The target is the chi subunit of DNA polymerase III from Gammaproteobacteria: MGASGYCRYCLESGRAERRNRTSRSAVDGIPAPGLMSKVSFYLLKQDQAVERYVFACRLCEKVFAQGLKVYIHTDTAEQAQYMDDLLWSFRPDSFLPHALIDTEIEEDVTIVIGHGEQHQPGYDVLINLGEEVPSFFSEYPRVAEIVTAADEEKQRGRQRWSSYKEAGAELESHQA

The starting binder is a nanobody: EVQLVESGGGLVQAGGSLRLSCVASGISIERALLAWYRQPPGNERDWVATILRKHVQYADSVKGRFTVSRDNAKNTLYLQMNSLEPEDTATYYCWDYAREIWGQGTLVTVSS

The two are predicted to dock like this:
């Protein structure tokens, strides 16, 4: 088992200078050069599933402090609702304006939570709380993956790592 | 500041029941992500149950025997423990995930 905690300094600003590339033209030949997503795997010492969600909240605090926007992907509406409820738990210590994607999103919201095929294009960071790599991950310059110490979670994390690698993403890992 | 104070521990015979309390101050327990953990003698802390709003989850070893509840007016989290077994002997702790605060713990001893 690794050390406990999470990395407060793993995300850095790269917004304006990195340009988000969200479209390609395959009809006229050569696809536009794409920016590879940088995918960071945070390896937790704890093995409880709730720790992924708690760490996601801490990442949201870090990204919000950098003036960046976050999309959180979950597998189900129940999972999305759980994450929405949890972010309220962190509100008294830091203001984290968030909303579920299937609601009316106010202008000051910088954290959006969803599931399924709908997501928030143009956002800076994707936090994946799902079991699989989302098909739209490459639309985000930064992707955060969170893996607990549970054996089954580690196995699924390795599968997601392999999928990102096959898709050409830039990968790194952090002991959190 | 934020504090969590557990109480209600004691000596109980196998098959018995006990209710633990965790009184919170400095936070509203209604929306907090809280957990019960326990530390058997000579061992590490083990997760028992987690509550967030109406979402409650239990460790397999306590399902059907333990129940978590809240009293928002008293800002108190409860752990009702039924059908206690000697392996439930431990110091029980309340934990706030967001603030990373433990209570001081309350000892439960289950005799055979």
């Amino acid at each position: 088992m690794g050390a406990s905690g999470y990395c407060r300094y793993c995300l850095e600003s790269g917004r304006a200078e990195r340009r988000n590339r969200t479209s390609r033209s395959a009809v006229d030949g050569i696809p536009a050069p794409g920016l590879m997503s940088k995918v960071s795997f945070y390896l937790l010492k704890q093995d409880q599933a709730v720790e992924r969600y708690v760490f996601a909240c801490r990442l949201c605090e870090k990204v919000f402090a950098q003036g960046l926007k976050v999309y959180i992907h979950t597998d189900t509406a129940e999972q999305a609702q759980y994450m929405d409820d949890l972010l309220w738990s962190f509100r008294p210590d830091s203001f984290l304006p968030h909303a579920l994607i299937d609601t009316e999103i106010e202008e000051d919201v910088t954290i959006v939570i969803g599931h399924g095929e709908q997501h928030q294009p143009g956002y800076d960071v994707l936090i994946n709380l799902g079991e699989e790599v989302p098909s739209f991950f490459s639309e985000y310059p930064r992707v955060a993956e969170i893996v607990t110490a549970a054996d089954e979670e580690k196995q699924r994390g390795r599968q997601r790592w392999s999928s990102y690698k096959e898709a050409g993403a830039e990968l790194e890992s952090h002991q959190a | 500041e934020v504090q969590l104070v557990e109480s209600g521990g004691g000596l109980v015979q196998a098959g018995g029941s006990l209710r633990l309390s965790c009184v919170a101050s400095g936070i509203s327990i209604e929306r907090a992500l809280l957990a019960w953990y326990r530390q058997p003698p000579g061992n590490e802390r083990d997760w028992v149950a987690t509550i967030l709003r109406k979402h409650v989850q239990y460790a397999d070893s306590v399902k059907g025997r333990f129940t978590v509840s809240r009293d928002n007016a008293k800002n108190t989290l409860y752990l009702q423990m039924n059908s206690l077994e000697p392996e439930d002997t431990a110091t029980y702790y309340c934990w706030d995930y967001a603030r990373e605060i433990w209570g001081q713990g309350t000892l439960v001893t289950v005799s055979s």

Residues are numbered sequentially along each chain, without an antibody numbering scheme. On the target, the site spans a helical stretch bearing Val50, Val54 and Arg58, another bearing Tyr82, Asp85, Leu86 and Phe90, and a loop containing Asp93. All complexes are computed models, and all outcomes are predictions rather than measurements.

## Mutant 1

Thr50Ser in CDR2 and Arg99Lys in CDR3 leave predicted binding about level, so the starting design remains the running best. Serine loses threonine's marginal contacts with target Val50 and Tyr82. Lysine keeps the salt bridge to target Asp93, suggesting that either positive side chain can serve.

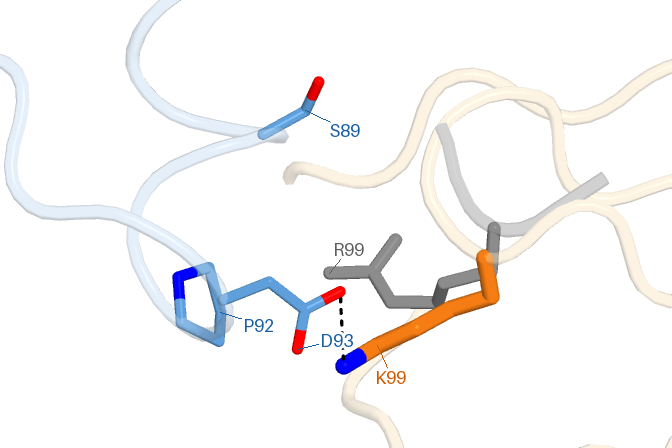
Arg99Lys is shown with the old side chain gray, the new one orange, and target Ser89, Pro92 and Asp93 blue. The close-ups each come from a single predicted structure, whose polar contacts are dashed; some don't hold up in repeat predictions, and the text doesn't count them.

## Mutant 2

With Tyr97Arg and Glu100Ser, both in CDR3, the modelled interaction gets far weaker. Tyr97 ordinarily lies against target Val50, Glu51 and Val54, while Glu100 pairs with target Arg58. The mutant cannot be placed reliably, but adding a positive charge and removing a negative one near that arginine is plausibly unfavorable.

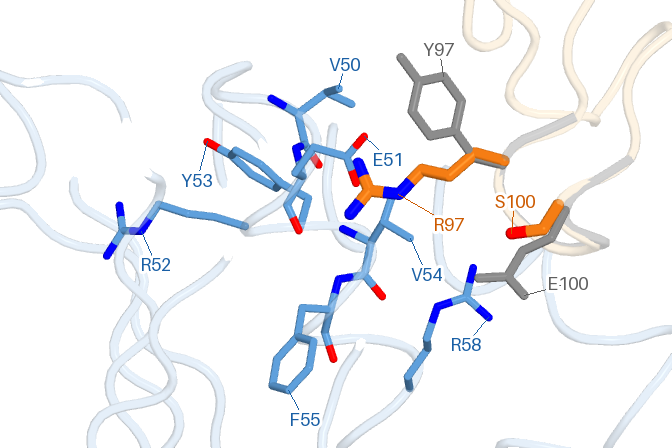
Tyr97Arg and Glu100Ser are overlaid on the earlier pose, beside target Val50, Glu51, Val54 and Arg58.

## Mutant 3

Pairing Arg31Ile in CDR1 with Tyr97Arg ranks far worse. In the running best, Arg31 rests against target Trp88; the mutant has no dependable pose. Tyr97Arg is the common suspect, since a charged group poorly suits the target's valines, although it is never tested alone.

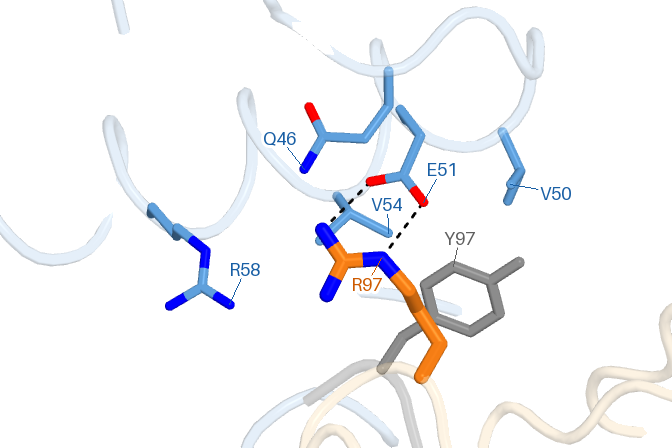
Tyr97Arg appears with target Val50, Glu51, Val54 and Arg58.

## Mutant 4

Leu33Ala in CDR1 and Arg53Lys in CDR2 are together predicted to boost binding, and both carry forward. Leu33 packs against target Val50 and Leu86, whereas alanine only grazes target Leu86 and Ser89. Lys53 preserves the packing and salt bridge with target Asp85. Binder Tyr97 also loses contact with target Val50, so the contacts do not explain the gain.

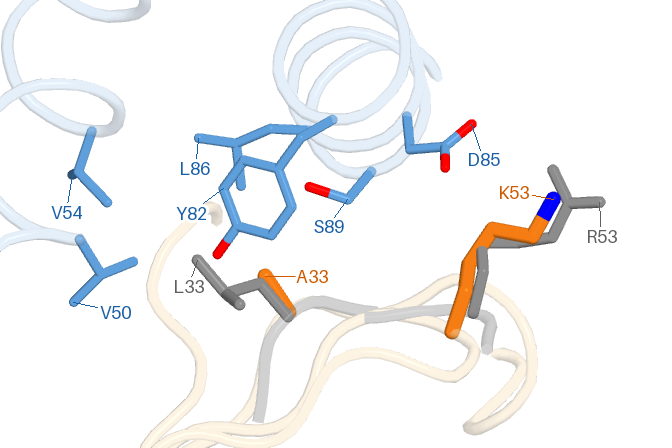
Leu33Ala and Arg53Lys are drawn with target Val50, Asp85, Leu86 and Ser89.

## Mutant 5

The mutant carrying Ala33Asn in CDR1 and Gln57Glu in CDR2 is expected to be a far weaker binder. Both original residues make only light contact, Gln57 with target Val50 and Tyr82. No reliable pose emerges. A larger, polar asparagine may fit poorly beside target Leu86, but this pair cannot separate the swaps.

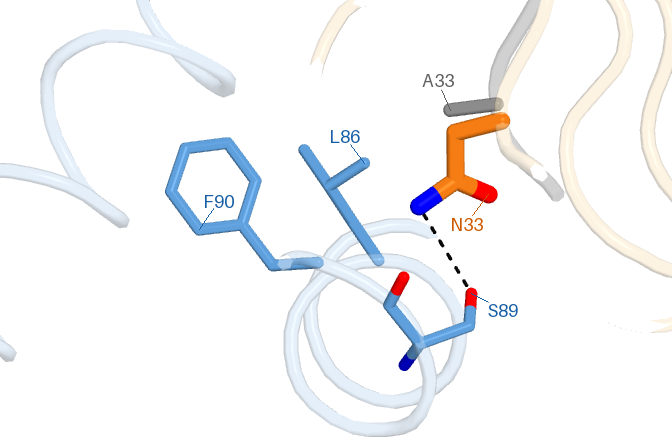
Ala33Asn is shown near target Leu86, Ser89 and Phe90.

## Mutant 6

His55Phe in CDR2 with Tyr97Met in CDR3 ranks far worse. Beforehand, His55 contacts target Tyr82 and Tyr97 contacts target Val54; afterward, the binder's placement is uncertain. Flexible methionine may be a poor substitute for a broad aromatic ring, though phenylalanine could also contribute.

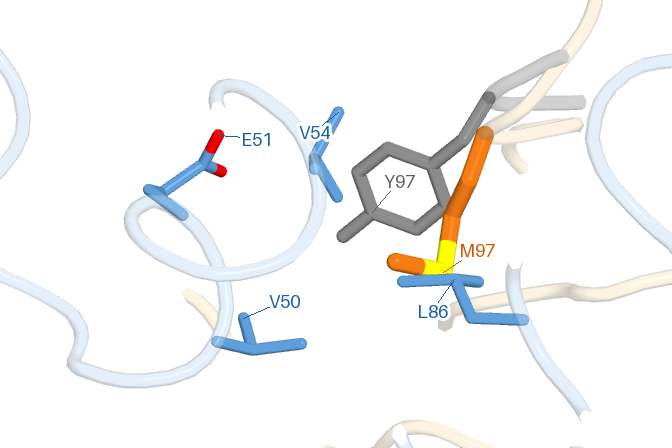
Tyr97Met appears beside target Val50, Glu51, Val54 and Leu86.

## Mutant 7

Arg31Gln in CDR1 and Leu52Gln in CDR2 are predicted to diminish binding sharply. Position 31 still just brushes target Ser89. Gln52 keeps leucine's contacts with target Tyr82, Asp85 and Leu86 and adds a hydrogen bond to that tyrosine's backbone, but binder Lys53 loses its salt bridge. The new bond may not repay this loss and the cost of burying a polar amide.

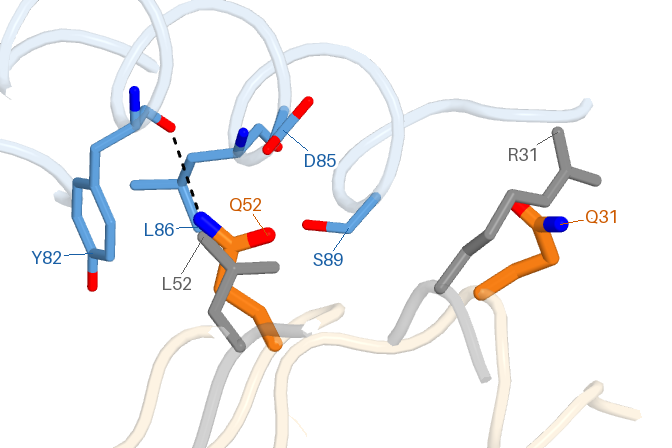
Leu52Gln and Arg31Gln are drawn with target Tyr82, Asp85, Leu86 and Ser89.

## Mutant 8

Combining Leu52Gln with Ala98Leu in CDR3 makes the modelled interaction far weaker. In the running best, Ala98 sits against target Phe90, with its backbone hydrogen-bonded to target Arg58. Leucine might crowd this spot, but the mutant has no trustworthy pose, and Leu52Gln alone could account for the decline.

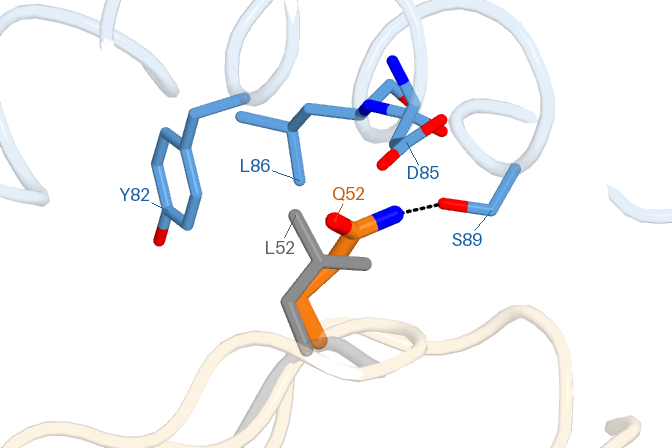
Leu52Gln is shown among target Tyr82, Asp85, Leu86 and Ser89.

## Mutant 9

Arg31Lys in CDR1 with His55Tyr in CDR2 ranks better and becomes the running best. Position 31 stays in glancing contact with target Ser89, and position 55 stays against target Tyr82. Tyrosine's larger ring may pack more fully there, although neither swap is isolated.

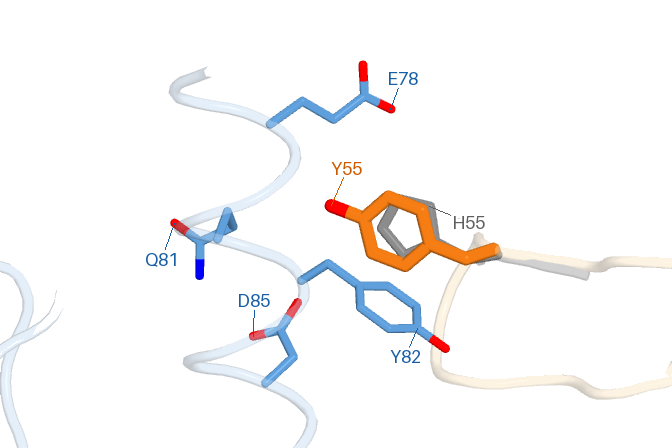
His55Tyr appears with target Glu78, Gln81, Tyr82 and Asp85.

## Mutant 10

Lys31Arg, a reversion, and Gln57Glu are expected to give a stronger binder, and both are kept. Arg31 still skims target Ser89, while position 57 trades light contacts with target Val50 and Tyr82 for one with Ala49. The benefit may be indirect: binder Tyr97 regains target Val50, and binder Arg99 gains a hydrogen bond to the backbone of target Arg91. Tolerance of Glu57 here points to Ala33Asn as the likelier problem in mutant 5.

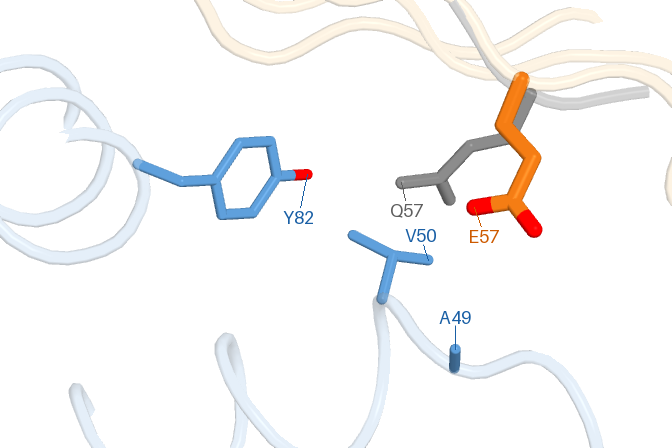
Gln57Glu is drawn near target Ala49, Val50 and Tyr82.

## Mutant 11

The CDR3 swaps Tyr97Phe and Glu100Ala weaken the modelled interaction. Phenylalanine retains the packing against target Val50 and Val54 and the backbone hydrogen bond to target Arg58. Alanine forfeits the salt bridge to that arginine, and binder Arg99 stops packing against target Asp93. The missing charge seems the likelier cause.

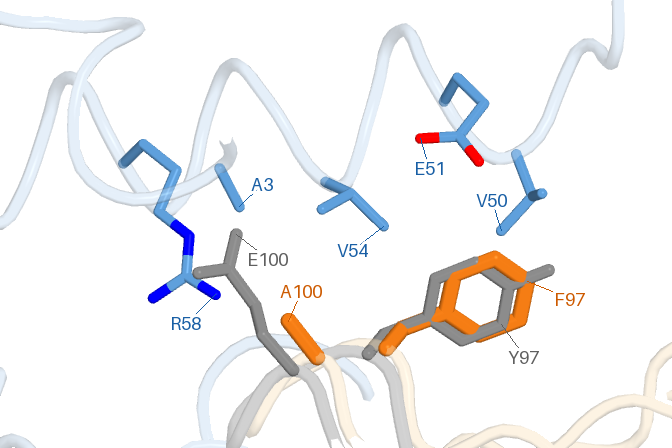
Tyr97Phe and Glu100Ala appear with target Val50, Glu51, Val54 and Arg58.

## Mutant 12

Predicted binding falls steeply with Tyr55Arg in CDR2 and Ala98Ser in CDR3. Arg55 still meets target Tyr82 and gains a salt bridge to target Asp85, but loses tyrosine's contact with target Glu78. Ser98 keeps alanine's contacts, while binder Arg99 loses its hydrogen bond to target Arg91. Removing the ring, or placing a hydroxyl beside target Phe90, may outweigh the new salt bridge.

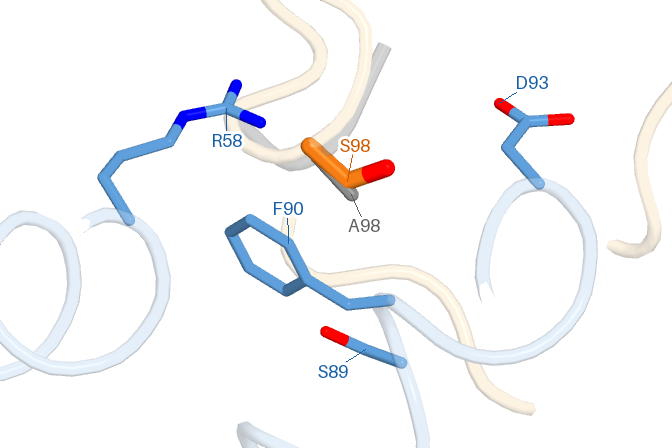
Ala98Ser is shown with target Arg58, Ser89, Phe90 and Asp93.

## Mutant 13

Ala33Leu in CDR1 plus Leu52Gly in CDR2 ranks far worse. The pose shifts, with Leu33 packing against target Leu86 and Phe90 and forming a backbone hydrogen bond with target Ser89. Glycine, lacking a side chain, gives up target Tyr82, Asp85 and Leu86, and binder Lys53 loses its salt bridge. Contacts gained elsewhere apparently cannot replace this CDR2 patch.

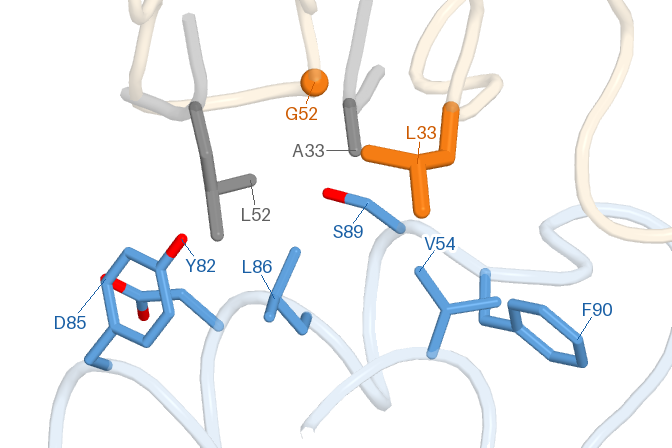
Leu52Gly and Ala33Leu are drawn with target Tyr82, Asp85, Leu86, Ser89 and Phe90.

## Mutant 14

Leu52Thr in CDR2 and Tyr97Met in CDR3 are expected to yield a much weaker binder. No pose can be assigned with confidence. The swaps replace the leucine facing target Leu86 and the ring covering target Val50 and Val54, plausibly eroding hydrophobic packing on both helical stretches.

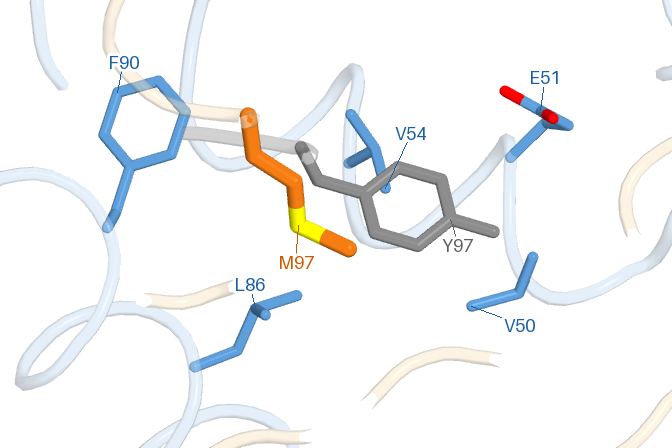
Tyr97Met appears near target Val50, Glu51, Val54, Leu86 and Phe90.

## Mutant 15

The CDR1 swaps Arg31Met and Ala32Glu are predicted to diminish binding. Both positions only graze target Ser89, before and after. However, binder Arg99 loses its hydrogen bonds to the backbone of target Ser89 and Arg91, and its packing against target Asp93. A more negative CDR1 may suit this region poorly, given target Asp85 and Asp93.

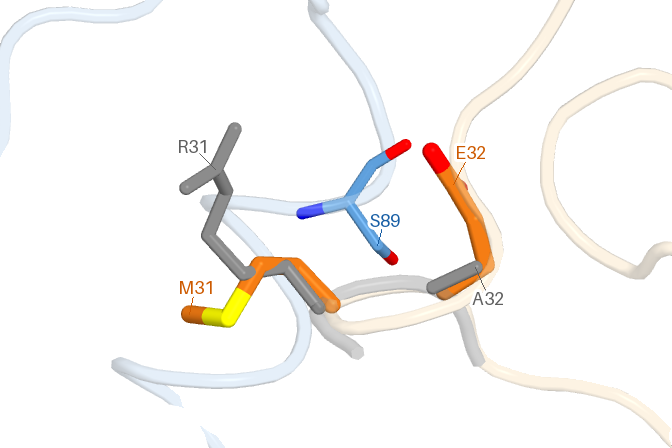
Arg31Met and Ala32Glu are shown beside target Ser89.

## Final design and target preferences

The overall best is mutant 10: EVQLVESGGGLVQAGGSLRLSCVASGISIERAALAWYRQPPGNERDWVATILKKYVEYADSVKGRFTVSRDNAKNTLYLQMNSLEPEDTATYYCWDYAREIWGQGTLVTVSS

It carries Leu33Ala, Arg53Lys, His55Tyr and Gln57Glu, ranks far better than the start, and has a confidently predicted interface.

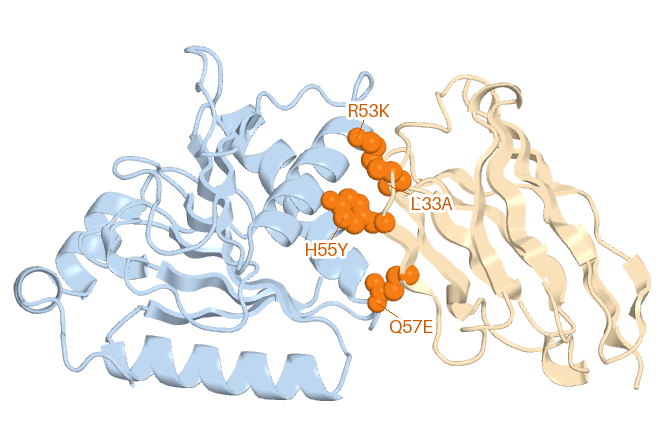
The final complex shows the target in pale blue, the binder in pale orange, and side chains that differ from the start as orange spheres.

The predictions favor two patches of hydrophobic packing flanked by salt bridges, although paired swaps make individual preferences inferences. In CDR2, they favor leucine at 52 against target Tyr82 and Leu86, a positive residue at 53 for target Asp85, and tyrosine at 55 against target Glu78 and Tyr82. Binder Trp47 and Thr50 add packing against target Gln48 and Val50, respectively.

In CDR3, they favor an aromatic ring at 97 over target Val50 and Val54, a small alanine at 98 beside target Phe90, a positive residue at 99 for target Asp93, and glutamate at 100 for target Arg58. At the binder's periphery, the best designs have a positive residue at 31 and alanines at 32 and 33.

The predictions disfavor designs with polar residues or glycine at 52, arginine or methionine at 97, larger side chains at 98, or no negative charge at 100. An added hydrogen bond or salt bridge is not enough to rescue the designs that disturb these patches.